Target, the death effector domain of CASP8 and FADD-like apoptosis regulator from Pongo abelii: DYRVLMAEIGEDLDKSDVSSLIFLMKDYMGRGKISKEKSFLDLVVELEKLNLVAPDQLDLLEKCLKNIHRIDLKTKIQK

Starting antibody Fv: VH: QVQLVQSGAEVKKPGSSVKVSCKASGYTFTRYYISWVRQAPGQGLEWMGRIIINSGNTNYAQKFQGRVTITADKSTSTAYMELSSLRSEDTAVYYCARSDDKPSADEYDDYWGQGTTVTVSS VL: QSVLTQPPSASGTPGQRVTISCSGSSSNVDGADFNWYQQLPGTAPKLLIYDNNKRPRGVPDRFSGSKSGTSASLAISGLQSEDEADYYCAAVDLALNTWVFGGGIKLTVL

Here is the predicted structure of the unmutated complex.
Amino acid sequence: DYRVLMAEIGEDLDKSDVSSLIFLMKDYMGRGKISKEKSFLDLVVELEKLNLVAPDQLDLLEKCLKNIHRIDLKTKIQK
Amino acid sequence: QVQLVQSGAEVKKPGSSVKVSCKASGYTFTRYYISWVRQAPGQGLEWMGRIIINSGNTNYAQKFQGRVTITADKSTSTAYMELSSLRSEDTAVYYCARSDDKPSADEYDDYWGQGTTVTVSS
Amino acid sequence: QSVLTQPPSASGTPGQRVTISCSGSSSNVDGADFNWYQQLPGTAPKLLIYDNNKRPRGVPDRFSGSKSGTSASLAISGLQSEDEADYYCAAVDLALNTWVFGGGIKLTVL
């Protein structure tokens, strides 16, 4: 369920969405941890390593999706 | 072949609203975004916002937030841009464009409507 | 202050190579990919370059793009008279996830 949800969100994000998410996430992850070539799923793995995202901890992802104006995907997480 | 056909020229008074249509054909309308870009006479291009047709999700440039509304009608394959509280500086050519920003696309194609001239004068 | 800055004009002669620049003035475009658009007089813009250096189908390979930091360049080799047009760079403001255009540059072919 959690992994399927992450994959589905990744499929619906365009290149600018992913780039904007990486940009916003730099404040939480430290510089140079994620390159722009990484997929959304790669980003999720890095956030999991830092204990910022987990199956029961999606607050950061929801906040960032809202901030990049992908409220449709934020809503998908909340379901 | 992909085609975006816009509604005709409009002359408006300050304080009114304008709604420009963009009818799409030649592709699956719900699989793409529609963006709106304007260009005042002798000026550059200005991105106004976009709609994700499938979800209805919109994102607007900060300058137009509160005055612009972008919508779509899936049944007629038509996108709309409405700009309210018009001023003389809103005089411009308004374009709709389809951009393929999806990561899964192997090629990136760009298609533009013919433009709609909106003139705002007293 | 403009997020993307372009000089107002440039010129060249047929056969010459010209380079058109675009400078990002905000860290919000740090890491963004750049597009380039050509606009012939009286027409809608046309995409020339996307993702910094890629060409859509039908764009000749004498158009090339590059990026360095927050700045981008469009190079036109073998300049032709029909290349006389306005050229715009564009990138995503990554903090807002919104597109911004540079002010455009008028290229004159002498």
């Amino acid at each position: 369920d959690y992994r399927v949800l992450m994959a589905e969100i990744g499929e619906d994000l365009d290149k600018s969405d992913v780039s904007s998410l990486i940009f916003l996430m730099k404040d939480y992850m430290g510089r140079g941890k994620i390159s722009k070539e990484k997929s959304f799923l790669d980003l999720v793995v890095e956030l999991e390593k830092l204990n910022l995202v987990a199956p029961d901890q999606l607050d950061l992802l929801e906040k960032c999706l809202k901030n990049i104006h992908r409220i449709d995907l934020k809503t998908k997480i909340q379901k | 072949q992909v085609q975006l056909v816009q509604s005709g020229a409009e002359v408006k008074k300050p304080g009114s609203s304008v709604k420009v249509s963009c009818k799409a054909s030649g592709y699956t309308f719900t699989r793409y975004y529609i963006s709106w870009v304007r260009q005042a006479p002798g000026q550059g291009l200005e991105w106004m916002g976009r709609i994700i047709i499938n979800s209805g999700n919109t994102n607007y440039a900060q300058k137009f937030q509160g005055r612009v509304t972008i919508t779509a009608d899936k049944s007629t394959s038509t996108a709309y841009m409405e700009l309210s509280s018009l001023r003389s500086e809103d005089t411009a050519v308004y374009y709709c464009a389809r951009s393929d920003d999806k990561p899964s696309a192997d090629e990136y194609d760009d298609y533009w409507g013919q433009g709609t001239t909106v003139t705002v004068s007293s | 202050q403009s997020v993307l800055t372009q000089p107002p004009s440039a010129s060249g002669t047929p056969g010459q190579r010209v380079t058109i620049s675009c400078s990002g003035s905000s860290s919000n475009v740090d890491g963004a990919d750049f597009n380039w658009y050509q606009q012939l007089p009286g027409t809608a813009p046309k995409l020339l370059i996307y993702d910094n250096n890629k060409r859509p189908r039908g764009v000749p390979d004498r158009f090339s793009g590059s990026k360095s930091g927050t700045s981008a360049s469009l190079a036109i080799s073998g300049l032709q008279s029909e290349d006389e047009a306005d050229y715009y760079c564009a990138a995503v403001d990554l903090a807002l996830n919104t597109w911004v255009f540079g002010g455009g540059i008028k290229l004159t072919v002498l």

Binder residues are marked HC (heavy chain) or LC (light chain), unmarked residues belong to the target, and numbering is sequential along each chain. All structures and outcomes were computed, and none was measured experimentally.

The site comprised two helical regions and the loop residues D14, H69 and R70. In the starting model, the initial working design, CDR-L3 lay along S16 to F23 and reached I68. CDR-H2 covered H69, R70 and D72, while CDR-H1 and CDR-H3 met D14.

Design 1 combined HC D101R with LC L96T, and as a result predicted affinity decreased. HC R101 still lay against D14, without the aspartate's like charge. LC T96 formed a backbone hydrogen bond to H69, which the leucine had only grazed. However, HC S55 lost its contacts with D72, whose hydrogen bond passed to HC N57. This rearrangement may have offset the gains, but neither replacement could be blamed separately, and neither was kept.

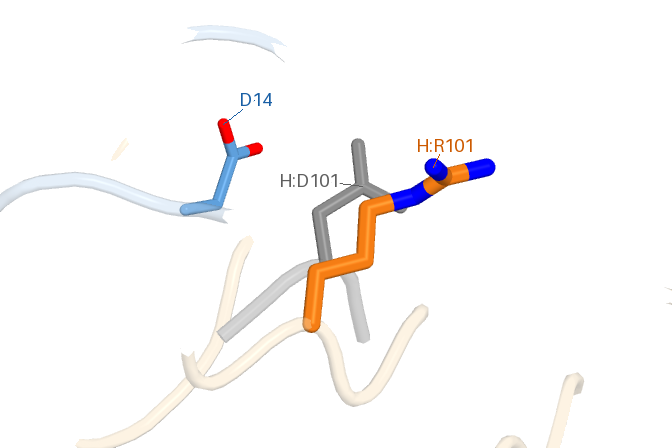
HC D101R beside D14, with the old side chain in gray, the new one in orange and the target in blue. Dashes in these pictures mark polar contacts in a single prediction; the text goes by what most predictions agree on, which may be fewer bonds.

After HC N57I and HC D101V in design 2, modelled affinity was lower. HC I57 rested on D72 as the asparagine had, whereas HC V101 scarcely reached D14. HC Y33 lost its packing on D14, and HC S55 its hydrogen bond to D72. Nonpolar side chains were plausibly poor partners for these carboxylates. The pair was discarded.

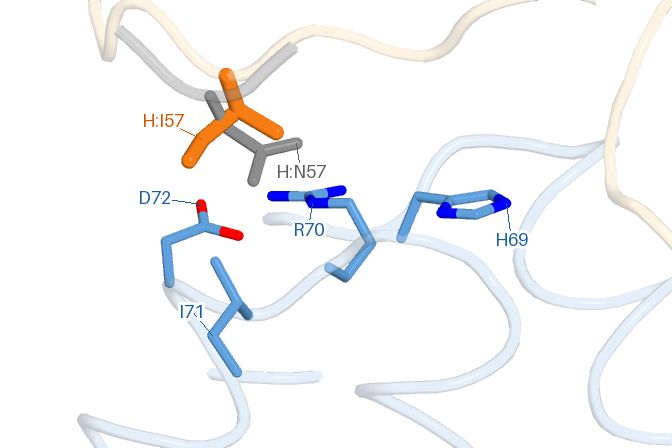
HC N57I with target residues H69, R70, I71 and D72.

What HC D101Q and HC K102Y produced in design 3 was far weaker predicted binding. HC D101 had lain against D14 and HC K102 had brushed D12, but the variant could not be placed reliably on the target. No new contacts could therefore explain the loss, and the working design stood.

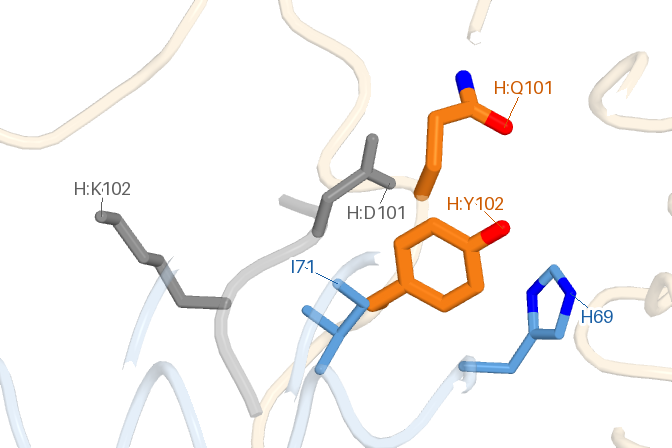
HC K102Y and HC D101Q near H69 and I71, with the previous binder superimposed on the new pose.

When HC P103D was made in design 4, computed binding went down. The proline had packed against L13, D14 and K15, and the aspartate exchanged this for a salt bridge to K15. Polar contacts appeared elsewhere, but HC Y33 and HC S55 lost their hydrogen bonds to D14 and D72, and HC I52 left R70. The new interactions apparently did not repay those losses, so the proline stayed.

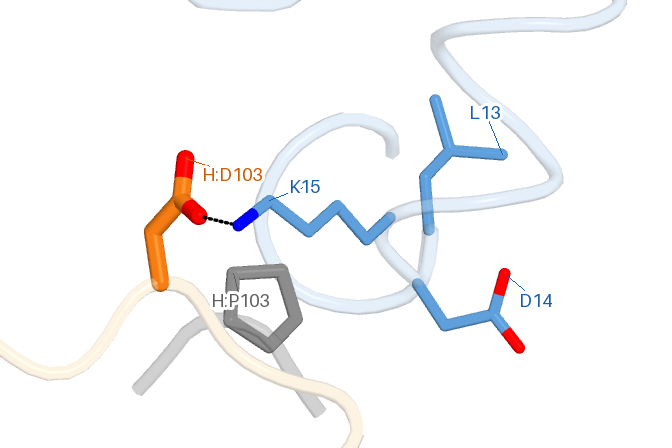
HC P103D with L13, D14 and K15.

As a result of HC K102D in design 5, expected affinity decreased. The lysine had made only glancing contact with D12, and the aspartate had no stable partner. Reversing a positive charge near the acidic D12 and D14 was probably unfavorable, since charges interact without touching. The replacement was dropped.

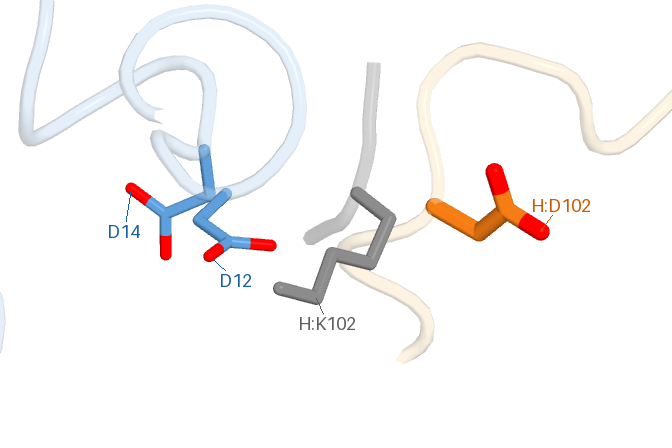
HC K102D with D12 and D14.

After LC S27M and LC N97V in design 6, predicted affinity was much lower. LC N97 had hydrogen-bonded to S16, D17, S20 and the backbone of I68. Valine, similar in size but lacking the amide, only packed against S16, S20 and I68, and the binder shifted. LC M27 gave up merely a marginal contact with F23, so the lost hydrogen bonds were the likelier cause. Neither replacement was retained.

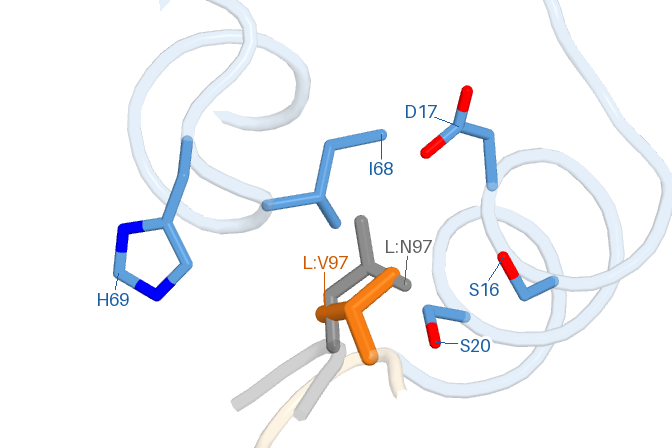
LC N97V among S16, D17, S20, I68 and H69.

In design 7, HC R50Q, HC D101S and LC N97Y produced far weaker modelled binding. The HC replacements removed like charges near R70 and D14, yet no dependable binding orientation emerged. A bulky tyrosine probably could not reproduce the hydrogen bonds of LC N97, although its effect was not isolated. The working design was unchanged.

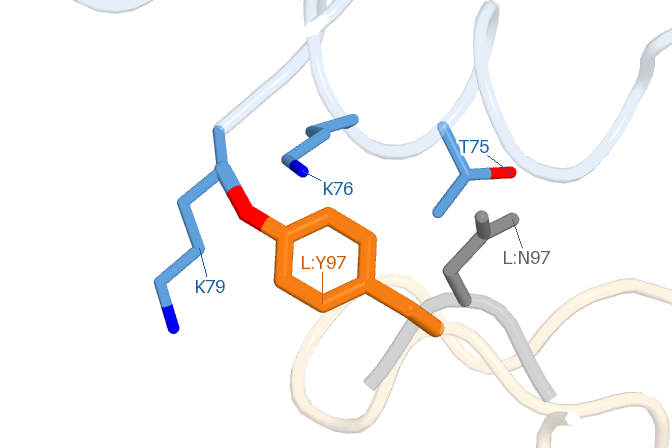
LC N97Y near T75, K76 and K79, with the previous binder superimposed on the new pose.

When HC N57R, HC N59H and LC L94I were made in design 8, predicted binding fell sharply. The original residues had packed, respectively, on D72, on H69, and on S19, S20 and F23. Larger CDR-H2 side chains or the altered branching of isoleucine might have spoiled the fit, but the new complex was too uncertain to tell. All three were discarded.

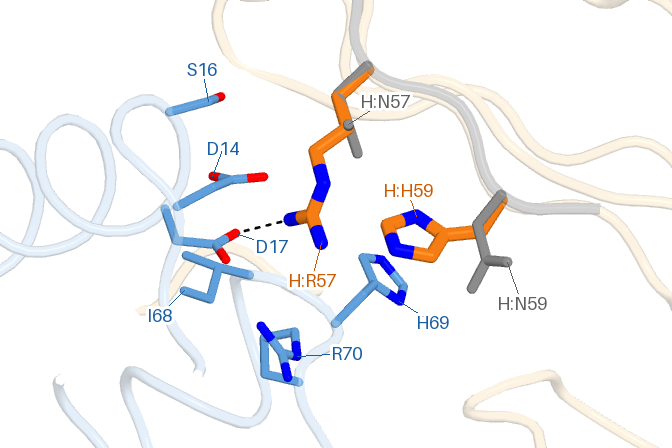
HC N57R and HC N59H near D14, S16, D17, I68, H69 and R70, with the previous binder overlaid on the new pose.

With HC Y33N and LC N28L in design 9, computed affinity roughly held. HC N33 kept a hydrogen bond to D14 without the ring's packing, and LC L28 lost a faint contact with F23. Meanwhile, HC K102 gained a salt bridge to D14 and LC V29 settled against F23, possibly in compensation. Offering no clear gain, the pair was not adopted.

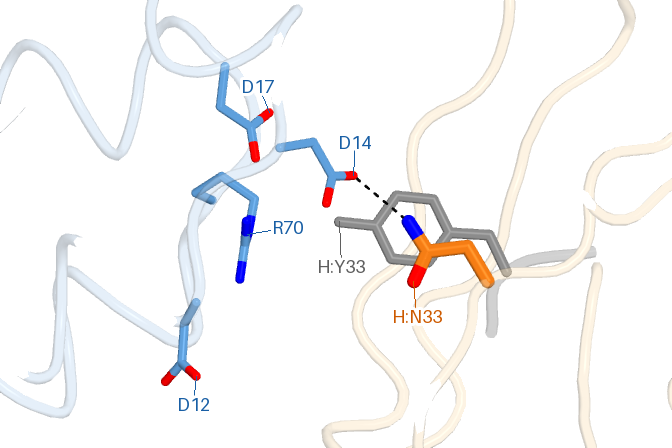
HC Y33N with D12, D14, D17 and R70.

After LC L94A in design 10, predicted affinity was far lower. The leucine had spanned S19, S20 and F23, with its backbone hydrogen-bonded to S20. With only a methyl group there, the binder had no well-defined placement. This single replacement suggested that the leucine's nonpolar bulk anchored CDR-L3 on the helix, and LC L94 was kept.

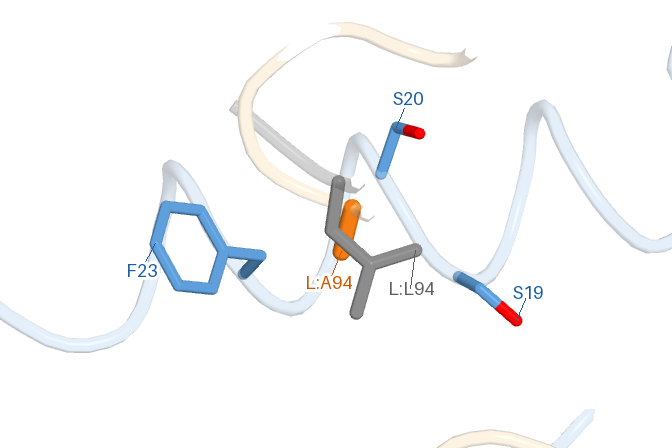
LC L94A with S19, S20 and F23.

What HC D101R and HC A105S produced in design 11 was tighter predicted binding. The arginine removed the like-charge pairing with D14 and hydrogen-bonded to the backbone of D12, though it approached the positive R70. HC residue 105 had no lasting target contact before or after, and LC D33 gained a salt bridge to K15. Because HC D101R had also appeared in the less favorable design 1, charge relief alone could not account for both outcomes. This became the working design.

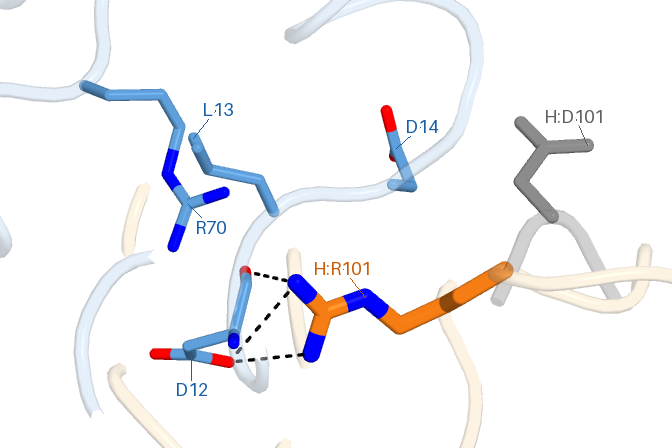
HC D101R with D12, L13, D14 and R70.

When HC K102D and HC S104D were added in design 12, modelled binding dropped steeply. In the working design, HC K102 packed on E11 and hydrogen-bonded to the backbones of E11 and L13, while HC S104 had no consistent partner. The variant gave no trustworthy complex. As in design 5, added negative charge probably suited this acidic stretch poorly, and the pair was rejected.

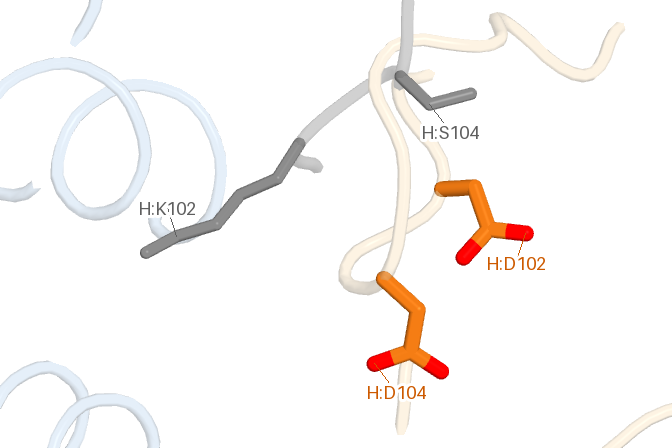
HC K102D and HC S104D, with the previous binder overlaid on the new pose and no target residue near enough to draw.

As a result of HC P103K in design 13, predicted affinity increased. The proline no longer made steady target contact in the working design, so there was little packing to lose. The lysine only skimmed D12, and HC R101 came near the like-charged K15, so direct contacts did not explain the gain. Longer-range attraction to the acidic stretch would fit both this result and the earlier loss with aspartate. HC K103 was carried forward.

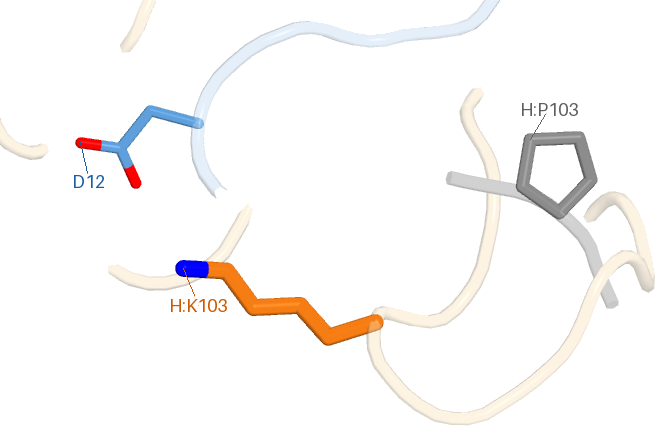
HC P103K near D12, with the previous binder superimposed on the new pose.

After HC K103R, HC D109L and LC D30E in design 14, expected affinity was much lower. HC K103 and LC D30 had lightly touched D12 and F23, respectively, and HC D109 had no persistent target contact. These sparse contacts did not explain the loss, and the variant's position on the target was unresolved. Design 13 remained the working design.

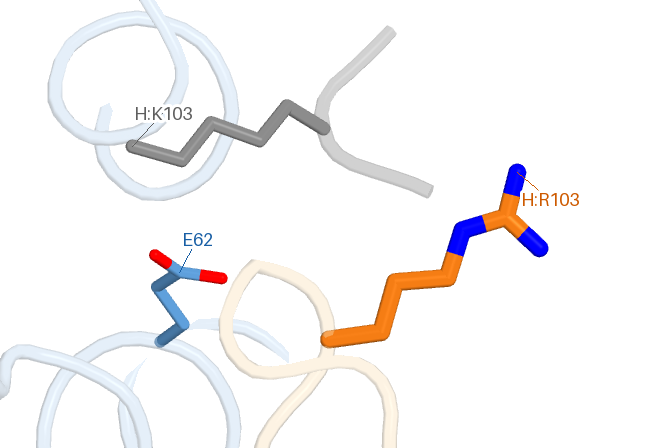
HC K103R near E62, with the previous binder overlaid on the new pose.

In design 15, HC R101Y, LC A95F and LC T98Q produced slightly tighter predicted binding. HC Y101 kept the arginine's packing on K15 without its like charge. LC F95 extended the alanine's contact with F23 to L24, as suited a larger nonpolar side chain, and made a backbone hydrogen bond to N67. LC Q98 rested on H69, whereas the threonine had lacked a stable contact. Any of these could have contributed, and all three were retained.

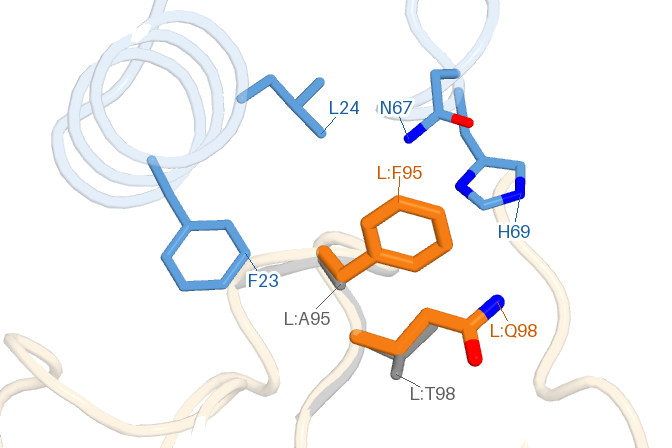
LC A95F and LC T98Q with F23, L24, N67 and H69.

Design 15 was the best overall, with a confidently modelled interface and far better predicted binding than the start. It carried HC D101Y, HC P103K, HC A105S, LC A95F and LC T98Q.

Final sequence: VH: QVQLVQSGAEVKKPGSSVKVSCKASGYTFTRYYISWVRQAPGQGLEWMGRIIINSGNTNYAQKFQGRVTITADKSTSTAYMELSSLRSEDTAVYYCARSDYKKSSDEYDDYWGQGTTVTVSS VL: QSVLTQPPSASGTPGQRVTISCSGSSSNVDGADFNWYQQLPGTAPKLLIYDNNKRPRGVPDRFSGSKSGTSASLAISGLQSEDEADYYCAAVDLFLNQWVFGGGIKLTVL

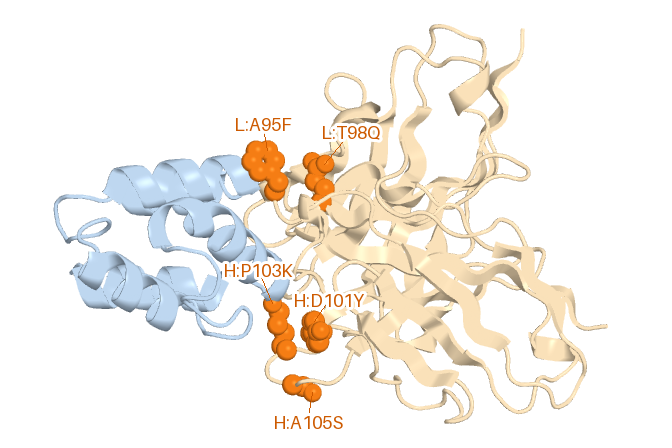
The final complex, with the target in pale blue, the binder in pale orange and side chains differing from the start as orange spheres.

Taken together, the predictions favored a binder anchored through CDR-L3, with leucine at LC 94 against S19, S20 and F23, and asparagine at LC 97 bonding to S16, D17, S20 and the I68 backbone. The evidence for leucine came from a single replacement, and that for asparagine only from combinations. An aromatic residue at LC 95 over F23 and L24, glutamine at LC 98 beside H69 and tyrosine at HC 101 against K15 were modestly favored as a group.

Around this anchor, the best model retained a hydrogen-bonding side chain at HC 33 for D14, HC I52 against R70, small polar residues at HC 55, 57 and 59 for D72 and H69, and the salt bridge from LC D51 to K15. Near the acidic E11, D12 and D14, the predictions favored lysines at HC 102 and 103. They argued against aspartate at either position, against shrinking LC L94 and, less directly, against exchanging the amide of LC N97 for a nonpolar or bulky side chain.